The target is a TNase-like domain-containing protein from Alphaproteobacteria, shown here in what may be just one of its domains: MFARHIMAICASMMIAPSAWAEEEKLPGPIPARVIRVVDGDTVTVRARIWLGQDVETSVRLSGIDTPEKRGKCEAERQAALQAEAFTAARAAPDSLVFLHDVIADKYGKRVVARILSAQGEDLGRALIAARLARPYDGGHKDGWCGN

The starting design is a minibinder of 79 residues: DNYDNRSLSFEKIEGGYKIILKDGKDTYTFYVYSANDVLGLMYVLAKYGKKYRKLLKQLYEFAKKNNIPVPEKLIKALQ

The two are predicted to dock like this:
Amino acid sequence: MFARHIMAICASMMIAPSAWAEEEKLPGPIPARVIRVVDGDTVTVRARIWLGQDVETSVRLSGIDTPEKRGKCEAERQAALQAEAFTAARAAPDSLVFLHDVIADKYGKRVVARILSAQGEDLGRALIAARLARPYDGGHKDGWCGN
Amino acid sequence: DNYDNRSLSFEKIEGGYKIILKDGKDTYTFYVYSANDVLGLMYVLAKYGKKYRKLLKQLYEFAKKNNIPVPEKLIKALQ
Repeated sequence: MFARHIMAICASMMIAPSAWAEEEKLPGPIPARVIRVVDGDTVTVRARIWLGQDVETSVRLSGIDTPEKRGKCEAERQAALQAEAFTAARAAPDSLVFLHDVIADKYGKRVVARILSAQGEDLGRALIAARLARPYDGGHKDGWCGN
Repeated sequence: DNYDNRSLSFEKIEGGYKIILKDGKDTYTFYVYSANDVLGLMYVLAKYGKKYRKLLKQLYEFAKKNNIPVPEKLIKALQ
């Protein structure tokens, strides 16, 4: 019987705060092939994220609001179809686009990003300039029906 | 009322066309200035399948008349 040799190893387990909690953002450009246009502000793409590795995802255009196809008034529903056609002209199925500033959408399997056409046109800015979208930062949405 | 009220009309304008889609009492106006604008509208109509197939065929003939190459996916949607 005799003394127990206890080696006290003091391991400081300091987990850096926020390093793993920060919102993940991919600045891009991420090349992507358009699969289909869902509506004026949403496109499904196959994105090339790494060498030979693709991810299929829906992309919502960041920073904008477009009219809804199921909107409460005819004017909104008509503007929604115009916005969809505008987007399809610039991000047609099978065309190449580039994703920038990509973040995950908390509530689904889609991402929020800027989309640049192969010609370098920012699709969200083009929609706003055509009056088919409005700037949107996540606050209150104005209606599309003029009431 | 005429319950089969779906039509496309085409109005030549400076640099392109004004295309008006009438569907019953609904009217949709599209301005096309390039081949891509026409193809974009074709993709929208194609999503509606049978509902707009006659109009999609009409728009396809317009594209052919204007020497716009139409992708095979859209040609298949005419069926």

The site centers on a helical stretch of the target from Glu74 to Arg90, bordered by Ile35, Val37, Val38, Lys69 and the segment from Ala92 to Asp94. The binder lays its third strand along the target's Gln78, Leu81 and Gln82, while its first helix meets the target's Glu84, Ala85 and Arg90. Every structure here, and every gain or loss in binding, comes from computation, with no experiment to confirm it. Each mutant changes the binder and is compared with the running best, initially the starting design.

What does K25D+K73A do? Lys25, in a loop, grazes the target's Glu74, and Lys73, in the third helix, grazes the target's Ile35 and Asp94. Predicted affinity is lower, and the mutant has no dependable binding pose. Both changes remove a positive charge near an acidic target residue, so even these light contacts may supply useful attraction.

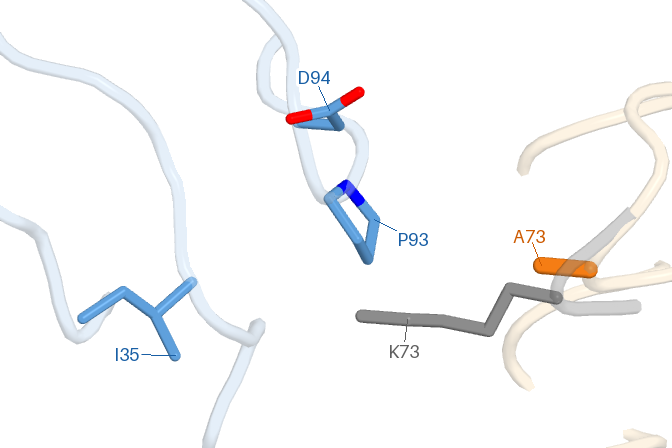
K73A is shown near Ile35, Pro93 and Asp94, with the old side chain gray, the new one orange and the target's residues blue. In every panel, a dashed line is a polar contact in that particular model; only those that persist from model to model count as bonds in the text.

How about K25Y+G40R? Lys25 again starts at the edge of the target's Glu74, while Gly40, in the first helix, lies just against the target's Ala85, Ala88 and Ala89. The pair is computed to be strongly unfavorable, and no reliable pose emerges. Glycine lets two helices approach closely, and a long, charged arginine probably finds no room there, though Tyr25 may contribute too.

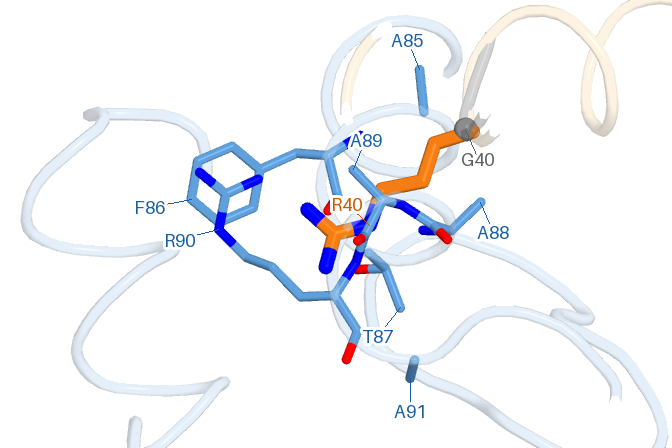
G40R is overlaid on the earlier design's pose, beside the target's Ala85, Ala88 and Ala89.

What happens with two tryptophans, Y28W+K47W? Tyr28 rests on the target's Gln78 and Leu81. Lys47 forms a salt bridge with the target's Glu84 and hydrogen bonds to the backbone of its Val37 and Val38, despite the like charge of its Lys69 nearby. This mutant is far inferior by the score, with no trustworthy pose. Tryptophan cannot reproduce lysine's charged network, a plausible cause, although extra bulk at 28 could also matter.

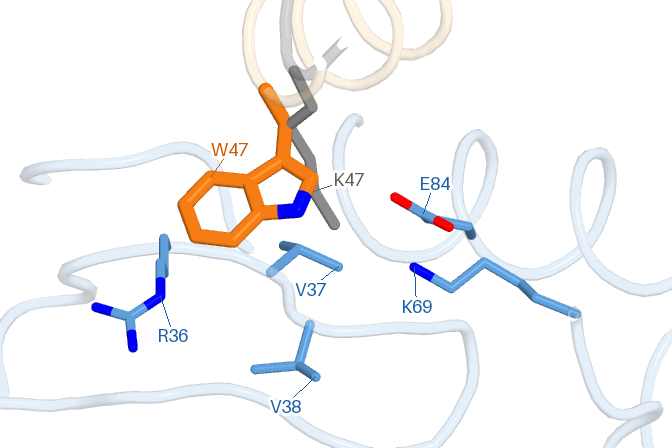
K47W is shown with the target's Val37, Val38, Lys69 and Glu84.

What follows from T29L+N36M? Thr29 hydrogen bonds through its backbone to the target's Gln82, and Asn36 brushes the target's Ala89. Predicted affinity is much lower, and the binder's placement becomes uncertain. Both changes put larger, greasy side chains in place of polar ones, but the contacts do not reveal which is to blame.

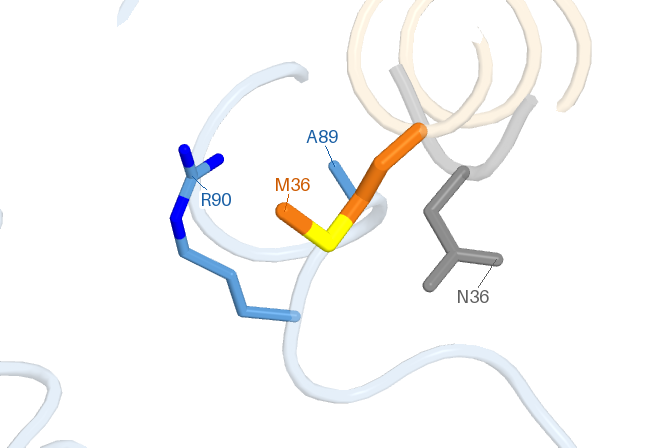
N36M is shown beside the target's Ala89 and Arg90.

How does K25R+K73L fare? These are the lysines that lightly touch the target, one at Glu74 and the other at Ile35 and Asp94. The result is computed to be unfavorable. Arg25 makes no lasting contact, and Leu73 only skims the target's Pro93. As with alanine, position 73 loses its charge near the target's Asp94, which may be part of the cost.

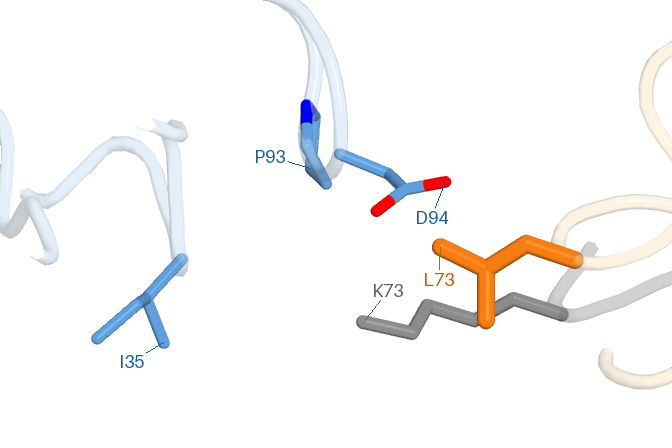
K73L is shown among the target's Ile35, Pro93 and Asp94.

And Y28I+K73R? Tyr28 lies against the target's Gln78 and Leu81, and Lys73 only just reaches its Ile35 and Asp94. Predicted affinity is higher, and this mutant becomes the running best. Ile28 packs against the target's Gln78 and Gln82, while Arg73 forms a salt bridge with its Asp94. Branched isoleucine suits a strand, and arginine's broad charged tip pairs well with a carboxylate, so either or both may help.

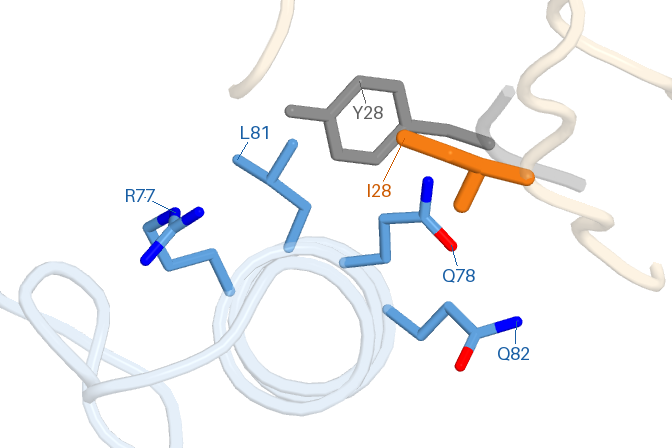
Y28I is shown with the target's Gln78, Leu81 and Gln82.

Where does I28Y+G40W lead? Ile28 now sits on the target's Gln78 and Gln82, and Gly40 faces its Ala85, Ala88 and Ala89. By the score the mutant is far inferior, and it lacks a credible pose. Tyr28 was compatible with a pose in the starting design, so suspicion falls mainly on tryptophan crowding the space between the helices.

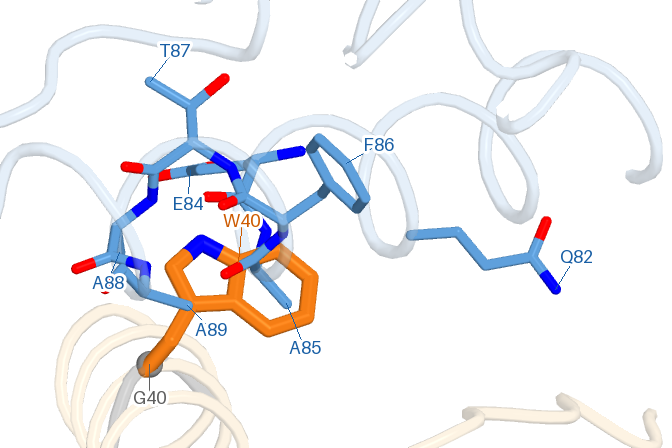
G40W is laid onto the earlier design's pose, next to the target's Ala85, Ala88 and Ala89.

What comes of K47R+R73Q? Lys47 links the target's Glu84 with the backbone of its Val37 and Val38, and Arg73 pairs with its Asp94. The combination is computed to be highly unfavorable, leaving no well-defined pose. Glutamine cannot make a salt bridge. Arginine keeps the charge at 47, but its wider tip may fit poorly where lysine's compact amine sits.

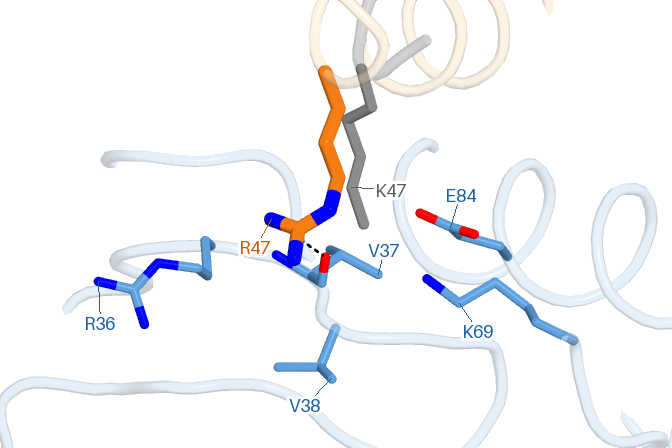
K47R is shown among the target's Val37, Val38, Lys69 and Glu84.

What about the neighbors on the strand, T29Y+F30Q? Thr29 has its backbone bond to the target's Gln82, and Phe30 covers the target's Leu81, Gln82 and Ala85. Predicted affinity is far lower, and no pose can be trusted. Polar glutamine is probably a poor cover for this largely nonpolar patch, though the effect of Tyr29 cannot be separated out.

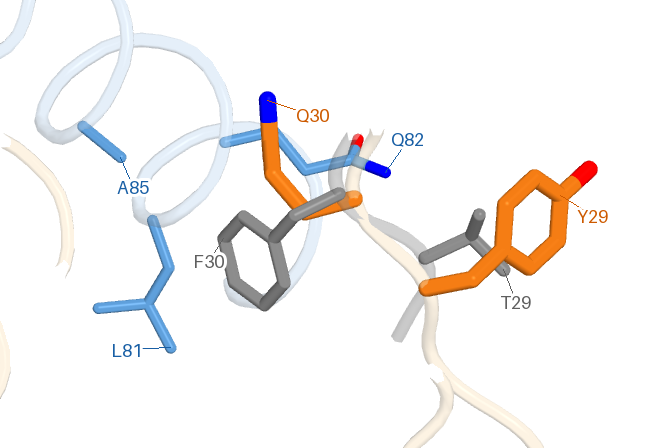
F30Q and T29Y are overlaid on the earlier design's pose, with the target's Leu81, Gln82 and Ala85.

How does I28Y+R73Q compare? Ile28 contacts the target's Gln78 and Gln82, and Arg73 holds the salt bridge to its Asp94. The mutant is markedly inferior by the score. Tyr28 returns to the target's Gln78 and Leu81, Gln73 merely grazes its Pro93, and the binder's Lys47 stops packing against the target's Glu84. This is the starting design with glutamine at 73, and the result fits a preference for positive charge there.

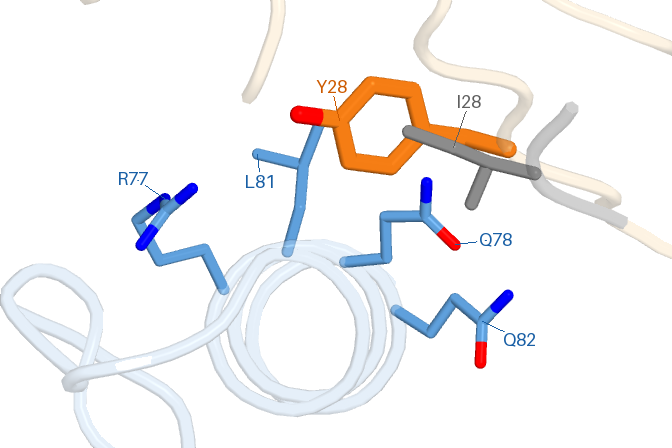
I28Y is shown against the target's Gln78, Leu81 and Gln82.

What is the effect of T29P+Y43W? Thr29 bonds through its backbone to the target's Gln82, and in the running best Tyr43 lies against the target's Val37, Ala88 and Pro93. The pair is computed to be favorable and is carried forward. Pro29 keeps the backbone bond, presumably through its carbonyl, since proline has no amide hydrogen. Trp43 packs only on the target's Pro93, and the binder's Lys47 loses its packing on the target's Glu84. Contacts alone do not explain the gain, but proline may stiffen the strand, or the larger ring may cover the target's Pro93 better.

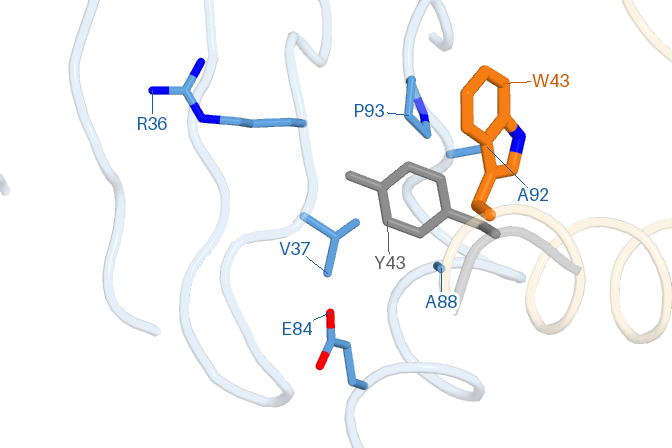
Y43W is shown with the target's Val37, Ala88, Ala92 and Pro93.

What happens under F30V+W43F? Phe30 spans the target's Leu81, Gln82 and Ala85, and Trp43 rests on its Pro93. Predicted affinity is sharply lower, with no convincing pose. Both replacements are hydrophobic but smaller, which suggests that at least one of these positions needs size as well as a nonpolar surface.

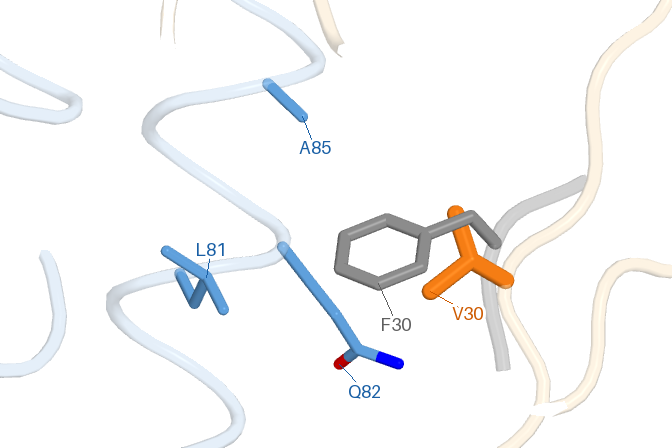
F30V is placed on the earlier design's pose, beside the target's Leu81, Gln82 and Ala85.

And what of I28Y+Y48Q? Ile28 touches the target's Gln78 and Gln82, while Tyr48 leans on its Leu81. This proves far inferior by the score. Tyr28 again reaches the target's Gln78 and Leu81, and the binder's Asn36 gains packing on the target's Ala89, but Gln48 has no stable contact. The ring at 28 seems unable to make up for losing the ring at 48, and may itself be a cost.

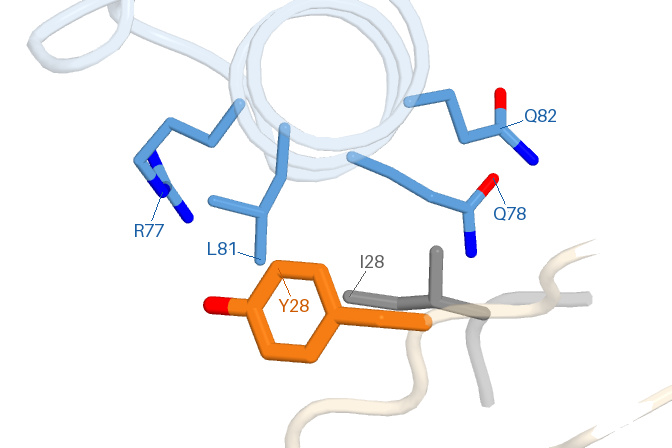
I28Y is drawn near the target's Arg77, Gln78, Leu81 and Gln82.

What does D26E+V38L bring? In the running best, Asp26 touches the target's Glu74, a like charge, and both packs against and hydrogen bonds to its Gln78. The binder's Val38 has no consistent target contact. The mutant is superior by the score and takes over as the running best. Glu26 stays against the target's Glu74 but gives up the contacts with its Gln78, and Leu38 likewise makes no steady contact. The contacts leave this gain unexplained, though leucine generally favors a helix more than valine does and might steady the binder.

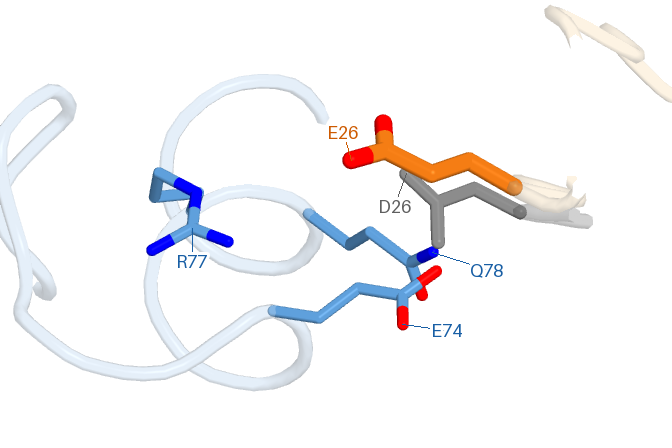
D26E is shown with the target's Glu74, Arg77 and Gln78.

How does P29M+G40I turn out? Pro29 carries the backbone bond to the target's Gln82, and Gly40 sits close to its Ala85, Ala88 and Ala89. The changes are computed to be very unfavorable, and the pose is no longer reliable. Isoleucine joins arginine and tryptophan at 40 with the same result, pointing to lack of space rather than chemistry, although each came with a second change.

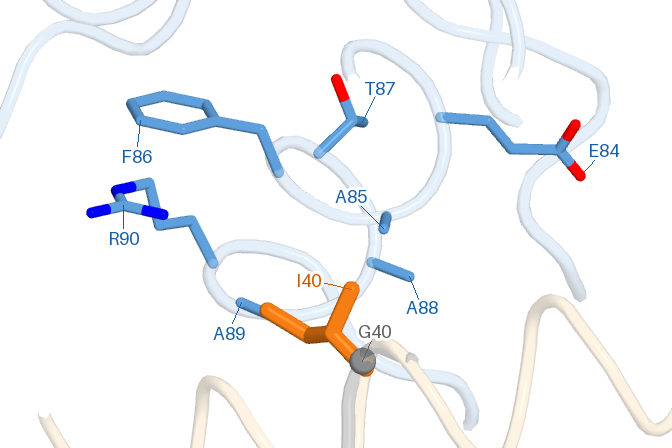
G40I is superimposed on the earlier design's pose, facing the target's Ala85, Ala88 and Ala89.

What do we get from I28V+W43M? Ile28 packs against the target's Gln78 and Gln82, and Trp43 against its Pro93. Predicted affinity is much lower. Val28 keeps both partners and Met43 reaches the target's Ala88, Ala92 and Pro93, but the binder's Arg73 no longer packs against the target's Asp94. Touching more residues need not mean a better fit, and a flexible methionine may be a poor substitute for a broad, rigid ring.

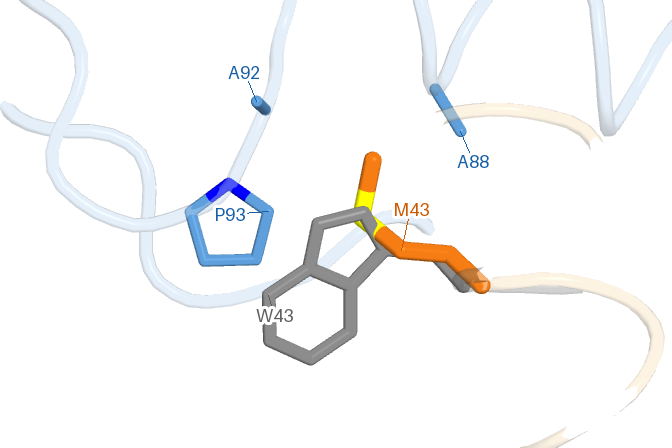
W43M is shown with the target's Ala88, Ala92 and Pro93.

How does E26D+D37Y behave? Glu26 lies against the target's Glu74, and Asp37 forms a salt bridge with the target's Arg90. The score places this mutant as far inferior, and it has no dependable pose. Earlier designs held a pose with Asp26, so the likelier cause is tyrosine taking away the charge that pairs with the target's Arg90.

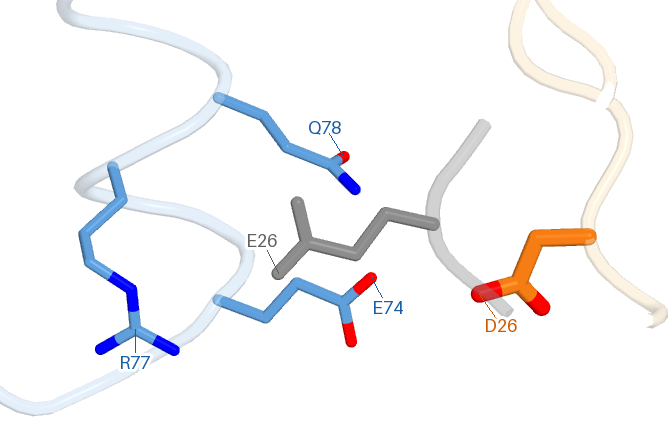
E26D is laid onto the earlier design's pose, near the target's Glu74, Arg77 and Gln78.

What results from P29G+Y48R? Pro29 bonds through its backbone to the target's Gln82, and Tyr48 covers its Leu81. The pair is computed to be strongly unfavorable. Gly29 retains the backbone bond, and Arg48 trades the target's Leu81 for a salt bridge with its Glu84. That bridge may be worth less than the lost nonpolar packing, and glycine may also loosen the strand.

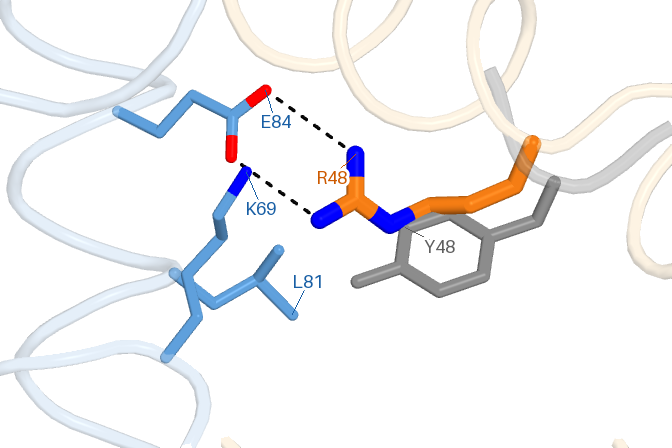
Y48R is shown among the target's Lys69, Leu81 and Glu84.

And how about E26R+P29Y? Glu26 sits against the like-charged Glu74 of the target, and Pro29 keeps the backbone bond to its Gln82. Predicted affinity is far lower. Arg26 meets another like charge, the target's Arg77, and Tyr29 only brushes its Gln78 and Gln82. The binder's Leu41 and Trp43 gain packing on the target's Leu81 and Ala92 respectively, but Ile28 loses both its partners and Asp37 loses the bridge to the target's Arg90. The binder appears to have shifted, giving up established contacts for less useful ones.

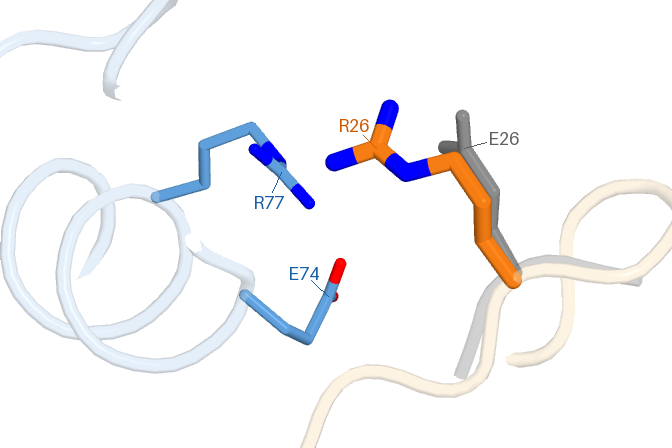
E26R is shown near the target's Glu74 and Arg77, with the old binder laid onto the new pose.

The best design overall carries D26E+Y28I+T29P+V38L+Y43W+K73R. It is far superior to the starting design by the score, and its interface is predicted with confidence: DNYDNRSLSFEKIEGGYKIILKDGKETIPFYVYSANDLLGLMWVLAKYGKKYRKLLKQLYEFAKKNNIPVPERLIKALQ

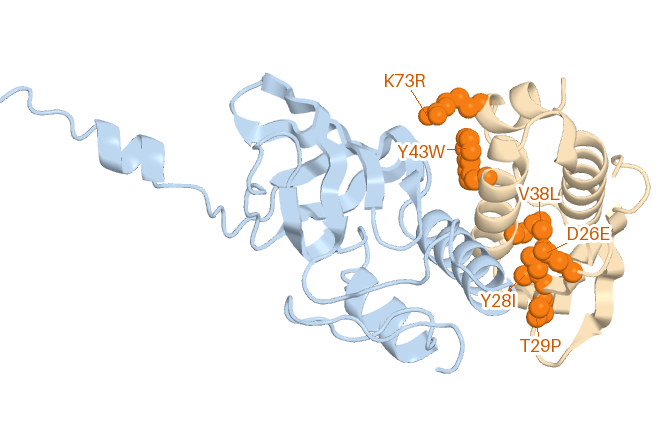
The whole final complex is shown with the target pale blue, the binder pale orange and the side chains that differ from the start as orange spheres.

So what does this target want from a binder? Since the changes came in pairs, the lessons for single positions are inferences. The predictions favor a nonpolar center, with the binder's Phe30 and Tyr48 covering the target's Leu81, Val44 against its Glu84 and Ala85, and a large aromatic ring at 43 over its Pro93. Along the strand, they favor isoleucine at 28 against the target's Gln78 and Gln82, and proline at 29 with the backbone bond to Gln82 intact.

Around that center, the predictions favor three charge pairs: the binder's Asp37 with the target's Arg90, Lys47 with the target's Glu84, and Arg73 with the target's Asp94. Lysine suits 47, where it also reaches the backbone of the target's Val37 and Val38. Glu26 and Leu38 are favored as a pair, for reasons the contacts do not show.

The predictions argue against bulk at position 40, where glycine faces the target's alanines, against smaller or polar replacements for the rings at 30, 43 and 48, and against neutral residues at 37, 47 and 73. They also warn against trading nonpolar packing for a new salt bridge, or reversing a charge without checking all of its neighbors.